# Tuning a nanobody against a P-II family nitrogen regulator

The starting design is a nanobody (VHH) modelled against a mostly helical face of its target, a P-II family nitrogen regulator from Actinomycetota.

Target sequence: MMKIEAVVVRDRVETVMEAVEAATGHVGVTVIEAVGHGREKGITHEYRGRVFESRFLPKALMTFVVRDELADAVIEAIADAARTGHENGDGICWMTPVSGVTHNRTGAPLEEKEPA

Starting nanobody: QVQLVESGGGLVQAGGSLRLSCAASGSTDGISLIGWYRQAPGKQRDFLAVITKRGIAAYADSVKGRFTISRDNAKNTAYLQMNSLKVEDTAVYYCAAYDKERKGGRYWGQGTQVTVSS

This is the structural model for those sequences.
């Protein structure tokens, strides 16, 4: 199985979740709300003669676990849904191979039943 | 603002093949994903396959190796080639299209019946 993680603009969370549901037929997602400072999107402030690059923008870290054969389609779906078209800092997504994925309710391997 | 029309369903013997079509019309520029689902009587609607705008396809385990999804972006049409059909493939087959700019996300067709006899 693949763990897919995505950092997206906070306002795009539901859009990305819907895209993954469309690409997999279901949605199992964990969302951590965050603030982020993009490499390309610093806002500089000056206070008492000091320069700060201090503006953090609302982001979310979204986590999905999908079957290996779905992973490429899911990555494209996330990237497309997260793209705002008008702002820098639309985020990134990536995949990591994972093993031992277990359904907490049943204690069974997730691959024996249904993907998360 | 998007309409989906499925076609190509019907009655087929087990082991046979069918090709379903899903034609999209209307404001189709925002469609990024097209997929196929099915619903047997008394069952929930099951995911079968999806294809991205760039042509990346993914399948449910139950149909992998037997079904092939394809897409013609110039015609706004997706296809589901179904081979080695089994009686348990009997269901209403639905096309779905995901538009990232629409709240609620998806458009659905009306469905086409596929019946596989033994």
């Amino acid at each position: 199985m693949m763990k897919i993680e995505a950092v997206v603009v906070r306002d795009r969370v539901e859009t990305v979740m819907e895209a993954v549901e469309a690409a997999t037929g279901h949605v199992g997602v964990t969302v951590i709300e965050a603030v982020g400072h993009g490499r390309e999107k610093g806002i500089t402030h000056e206070y008492r003669g000091r320069v700060f690059e201090s503006r953090f923008l609302p982001k979310a870290l979204m986590t999905f676990v999908v079957r290996d054969e779905l992973a490429d389609a899911v990555i494209e779906a996330i990237a497309d849904a997260a793209r705002t078209g008008h702002e820098n800092g639309d985020g990134i997504c990536w995949m990591t191979p994972v093993s031992g994925v277990t359904h907490n309710r049943t204690g069974a391997p997730l691959e024996e039943k249904e993907p998360a | 603002q998007v309409q989906l029309v499925e076609s190509g369903g019907g009655l087929v013997q087990a082991g046979g093949s069918l090709r379903l079509s899903c034609a999209a019309s209307g404001s189709t520029d925002g469609i990024s994903l097209i997929g196929w689902y099915r619903q047997a009587p008394g069952k929930q609607r099951d995911f079968l396959a999806v294809i991205t705008k760039r042509g990346i396809a993914a399948y449910a385990d139950s149909v992998k190796g037997r079904f092939t999804i394809s897409r013609d972006n110039a015609k706004n049409t997706a296809y589901l080639q179904m081979n080695s059909l089994k009686v348990e493939d009997t269901a209403v087959y639905y096309c779905a299209a995901y538009d990232k700019e629409r709240k609620g996300g998806r458009y659905w067709g009306q469905g086409t019946q596929v019946t596989v006899s033994s």

Structures and outcomes alike come from computer prediction, and nothing has been measured in a laboratory. Residues are numbered sequentially along each chain, not by an antibody scheme.

The binder's L33 (CDR1), F47 (framework), V50 (CDR2) and Y98 (CDR3) cover an alanine-rich target patch around A19, A22 and A23. CDR2 also lies along the target helix bearing L70, A73 and E76. Salt bridges join binder D61, K64 and R106 to target R67, E69 and E21, respectively. Each variant is made from, and compared with, the best design so far, called the working design.

## K53N

Problem: K53 in CDR2 only grazes target E76. What happens with a shorter, neutral asparagine?

Solution: The change is predicted to weaken binding, so K53 stays. Asparagine also grazes E76, while binder K100 loses its hydrogen bond to the backbone of target D80 and moves away from target R83. The local contacts offer no explanation, though a positive charge may suit this acidic neighbourhood.

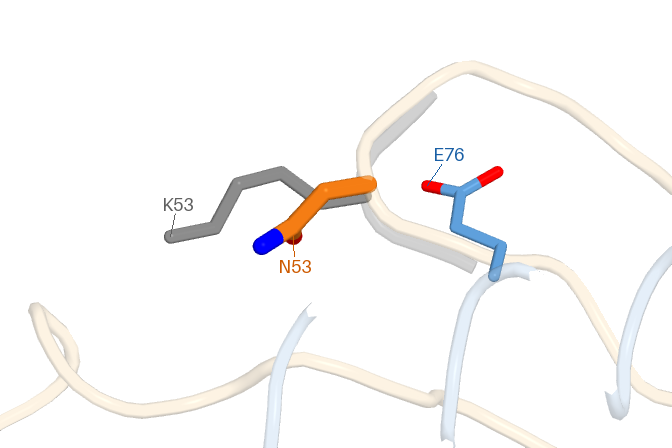
K53N beside target E76, with the old side chain gray, the new one orange and target residues blue. In every panel, a dashed line is a polar contact in that particular model; the description keeps to bonds found in a majority of the models.

## T52A

Problem: T52 in CDR2 rests against target A73 and E76 and hydrogen-bonds to E76. How does alanine compare?

Solution: Predicted binding weakens sharply, and T52 is retained. No reliable pose emerges. Alanine lacks threonine's hydroxyl and one carbon, so it probably sacrifices both the hydrogen bond and some packing.

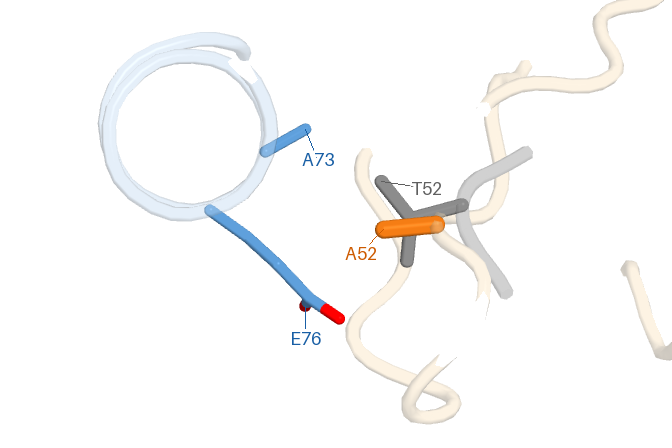
T52A with target A73 and E76.

## K100P

Problem: K100 in CDR3 touches target D80, hydrogen-bonds to its backbone and sits near the positive target R83. What does proline do here?

Solution: Proline is predicted to strengthen binding and joins the working design. It lies against target A81, while binder S32 gains contact with target D80 and binder E101 forms a salt bridge with target R12. Relief of charge repulsion and a stiffer loop may outweigh the lost hydrogen bond.

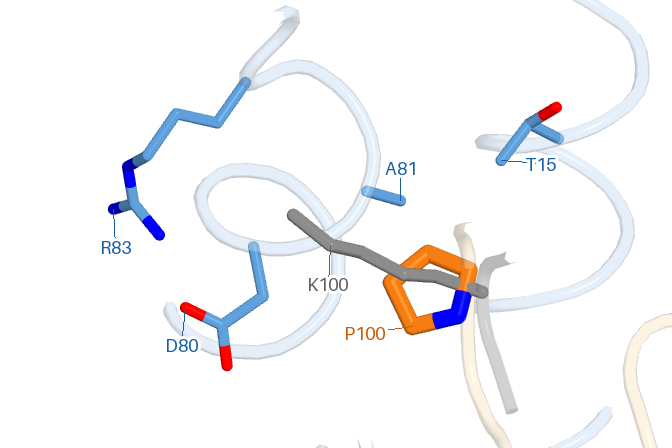
K100P with target T15, D80, A81 and R83.

## L33K

Problem: L33 in CDR1 nestles among target A22, A23 and A77. What follows if it becomes lysine?

Solution: Lysine is predicted to weaken binding greatly and is dropped. The complex cannot be modelled with confidence. A likely cause is that alanine methyl groups offer nothing to compensate for burying a charge.

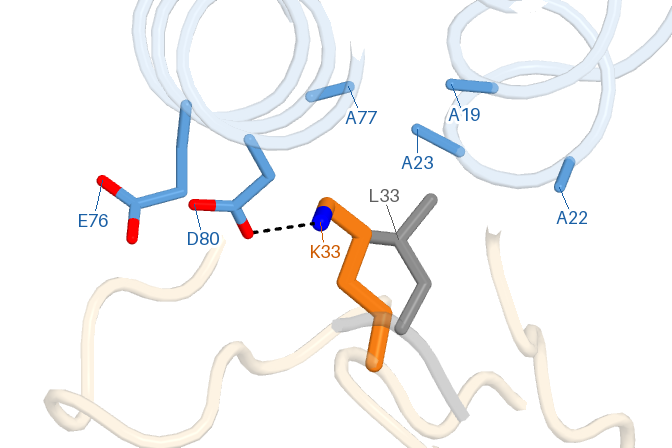
L33K with target residues including A22, A23 and A77.

## L33Y

Problem: How does aromatic tyrosine fare in place of L33, against target A22, A23 and A77?

Solution: Much weaker binding is predicted, so leucine remains. There is no trustworthy pose to inspect, but the rigid ring and its hydroxyl may be too bulky and polar for this space.

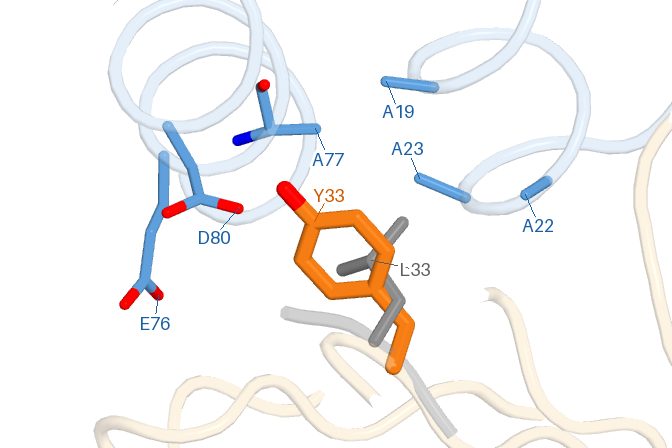
L33Y with target residues including A22, A23 and A77.

## A58G

Problem: A58 in CDR2 leans on target L70. What is the effect of removing its methyl group?

Solution: Glycine is predicted to strengthen binding and is carried forward alongside P100. G58 only brushes target E69 and L70, but in the binder's framework Y37 now reaches target G25 and F47 reaches L70. Removing the side chain may let the neighbouring surface settle closer.

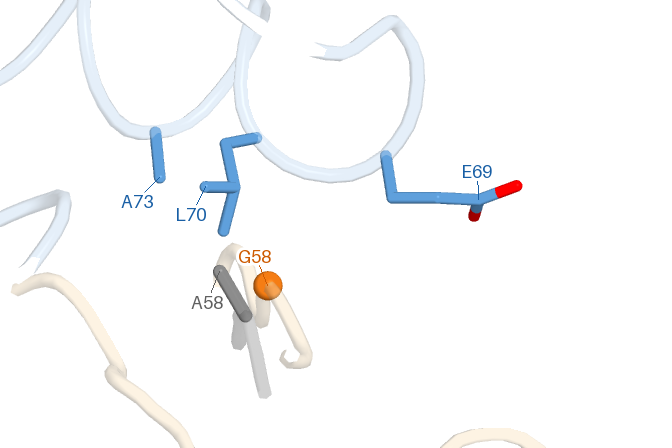
A58G with target E69, L70 and A73.

## G58I

Problem: G58 makes only glancing contact with target E69 and L70. What if branched, hydrophobic isoleucine takes its place?

Solution: This variant is predicted to weaken binding severely, and glycine stays. I58 meets target L70 and A73, and binder K53 gains a backbone hydrogen bond to target E76. However, binder L33, Y37 and F47 lose contact with target A77, G25 and A23, respectively. The added bulk seems to prop the surfaces apart.

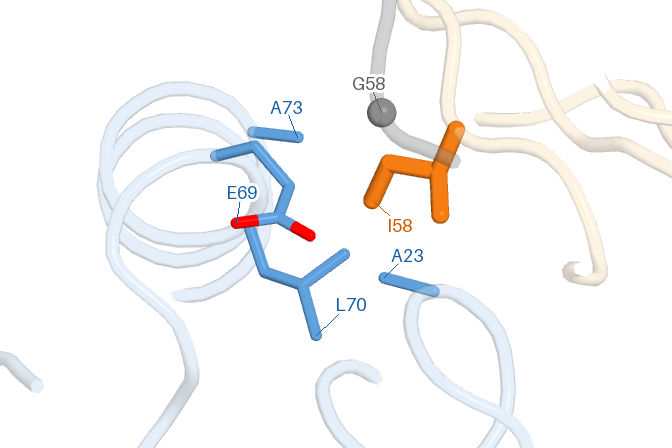
G58I with target A23, E69, L70 and A73.

## Y98F

Problem: In the working design, Y98 in CDR3 covers target E18, A19 and A22 and hydrogen-bonds to the target backbone at T15 and A19. What happens without its hydroxyl?

Solution: Binding is predicted to strengthen, so F98 is adopted. The ring keeps the same packing partners, although the hydrogen bonds are gone. Perhaps those bonds do not repay the cost of stripping water from the hydroxyl.

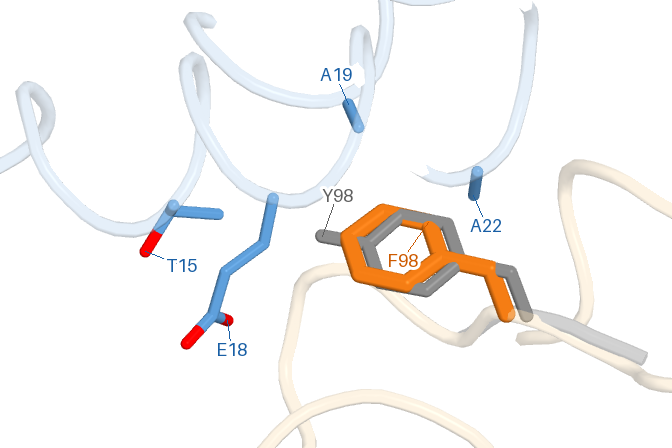
Y98F with target T15, E18, A19 and A22.

## E101D

Problem: E101 in CDR3 forms a salt bridge with target R12. Does shortening it to aspartate matter?

Solution: Predicted binding is essentially unchanged, and E101 stays. Aspartate makes the same bridge, suggesting that the pairing tolerates either length.

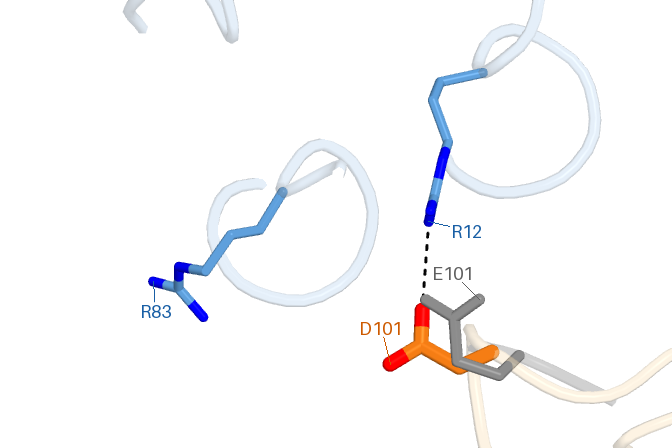
E101D with target R12 and R83.

## G105S

Problem: G105 in CDR3 skims target E18. What does a small polar serine do?

Solution: It makes little difference to predicted binding and is not kept. S105 has no lasting target contact, so its hydroxyl apparently finds no partner there.

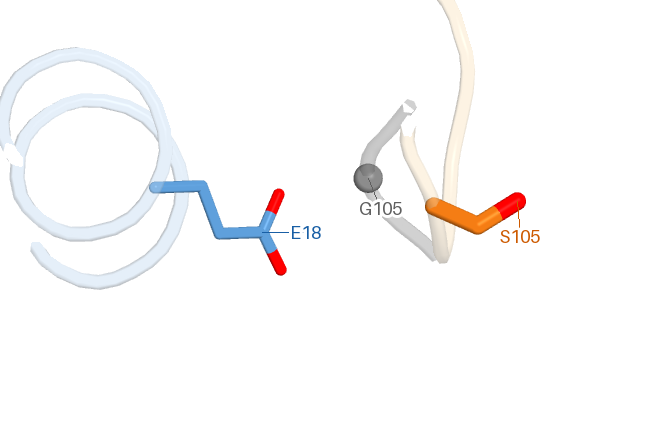
G105S with target E18.

## K53R

Problem: K53 lightly touches target E76. How does arginine, with its broader charged group, compare?

Solution: Binding is predicted to hold about level, so lysine remains. R53 gains a backbone hydrogen bond to E76 and a salt bridge with target D80. These additions bring no clear benefit, possibly because water competes for the same groups.

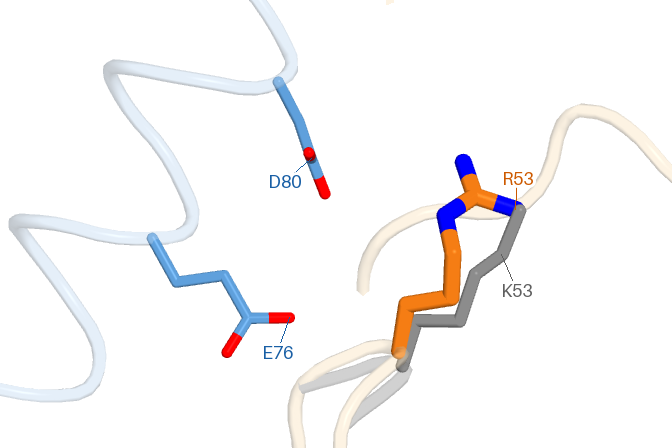
K53R with target E76 and D80.

## G58L

Problem: G58 sits just within reach of target E69 and L70. What about leucine, which branches farther from the backbone than isoleucine?

Solution: Leucine is predicted to weaken binding and is set aside. It contacts target L70 and A73, but binder L33 loses target A77 and binder F47 loses target A23 and T24. Bulk here again appears to cost packing elsewhere.

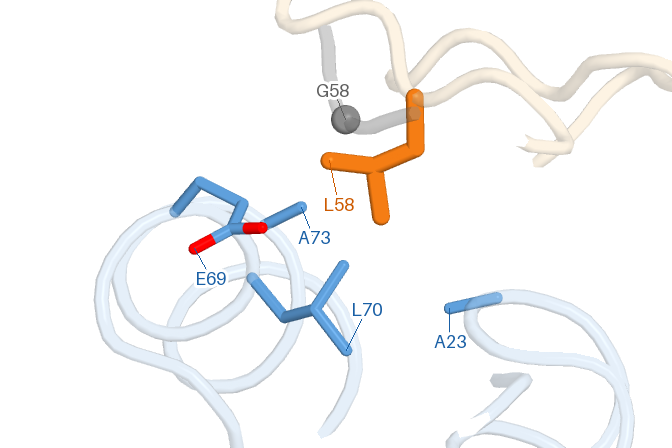
G58L with target A23, E69, L70 and A73.

## F98I

Problem: F98 lies over target E18, A19 and A22. What results from exchanging its ring for isoleucine?

Solution: The prediction is for far weaker binding, so F98 stays. I98 keeps E18 and A22 but loses A19. Elsewhere, binder Y37 hydrogen-bonds to the backbone of target A22, binder P100 reaches target D80, and binder R54 moves away from target R83. These gains apparently cannot replace the ring's broad coverage of the helix.

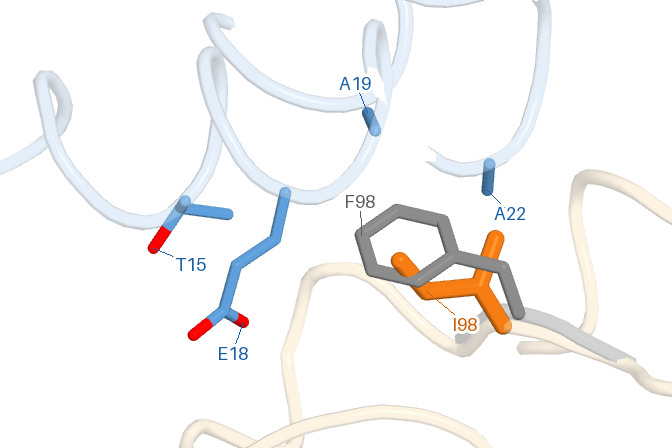
F98I with target T15, E18, A19 and A22.

## R54K

Problem: R54 in CDR2 touches target E76, makes a backbone hydrogen bond to it and lies near the like-charged target R83. How does lysine fare?

Solution: No appreciable shift in binding is predicted, and R54 is retained. Lysine preserves the E76 contacts and is no longer close to R83. The useful interactions probably rely on atoms that both residues share.

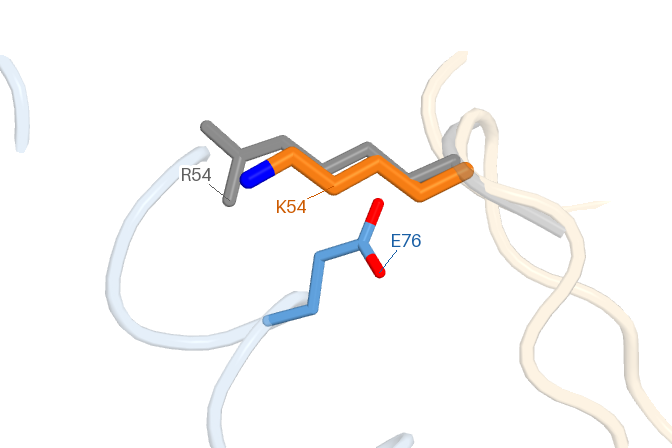
R54K with target E76.

## G105A

Problem: G105 has only marginal contact with target E18. What does adding a methyl group do?

Solution: Alanine leaves predicted binding about the same, and glycine stays. Like serine, it makes no persistent target contact, which suggests a peripheral position.

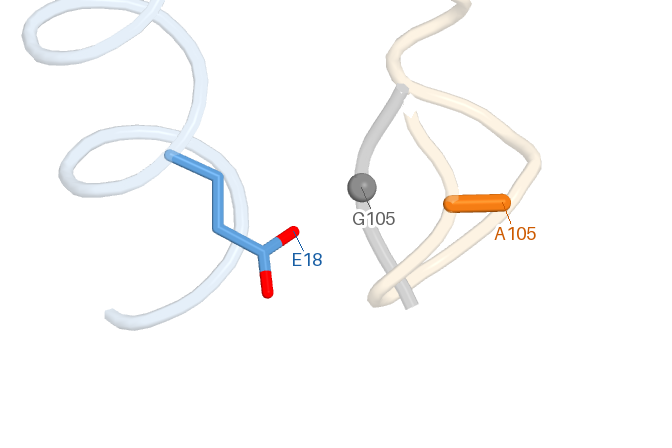
G105A with target E18.

## L33R

Problem: L33 contacts target A22, A23 and A77. What happens with long, positively charged arginine?

Solution: Arginine is predicted to weaken binding drastically, so leucine is kept. No dependable pose is found. As with lysine and tyrosine, a longer side chain with a polar tip probably fits this nonpolar patch poorly.

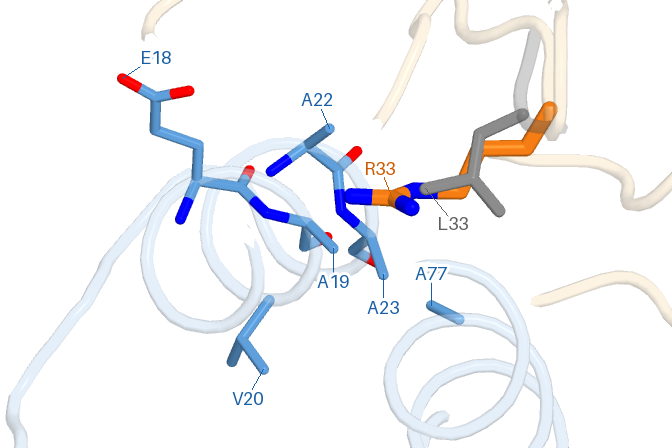
L33R laid onto the working design's pose, with target residues including A22, A23 and A77.

## The resulting design

The best design carries A58G+Y98F+K100P. Its interface is modelled with confidence, and it is predicted to bind far more strongly than the starting nanobody.

Final sequence: QVQLVESGGGLVQAGGSLRLSCAASGSTDGISLIGWYRQAPGKQRDFLAVITKRGIAGYADSVKGRFTISRDNAKNTAYLQMNSLKVEDTAVYYCAAFDPERKGGRYWGQGTQVTVSS

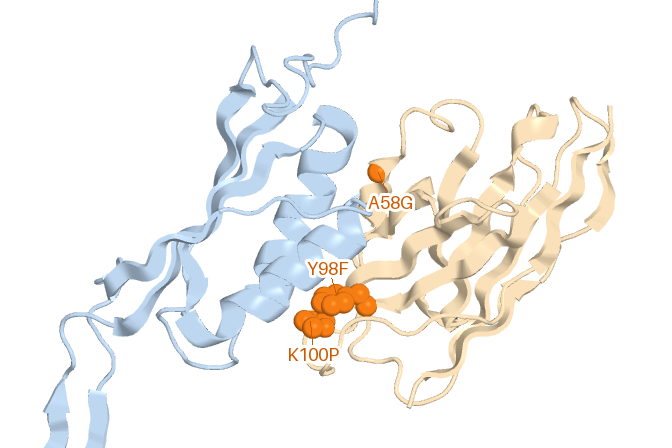
The whole final complex, with the target pale blue, the binder pale orange and side chains that differ from the start as orange spheres.

## What this target wants from a binder

The predictions favor well-fitted nonpolar side chains over the target's alanines: leucine at binder position 33 and phenylalanine at 98, with the untested F47 and V50 alongside. In CDR2, they favor threonine at 52, hydrogen-bonded to target E76, and glycine at 58, which seems to let the framework approach. In CDR3, they prefer proline to lysine at 100, near target A81 and R83.

Several charged positions look more forgiving. Lysine or arginine serves at binder positions 53 and 54, and either acidic residue at 101 pairs with target R12. Position 105 accepts glycine, alanine or serine.

The predictions argue against charged or bulky polar residues at 33, alanine at 52, asparagine at 53, large side chains at 58 and loss of the ring at 98. On this surface, they favor preserving the fit across the alanine patch over adding a local contact that disturbs it.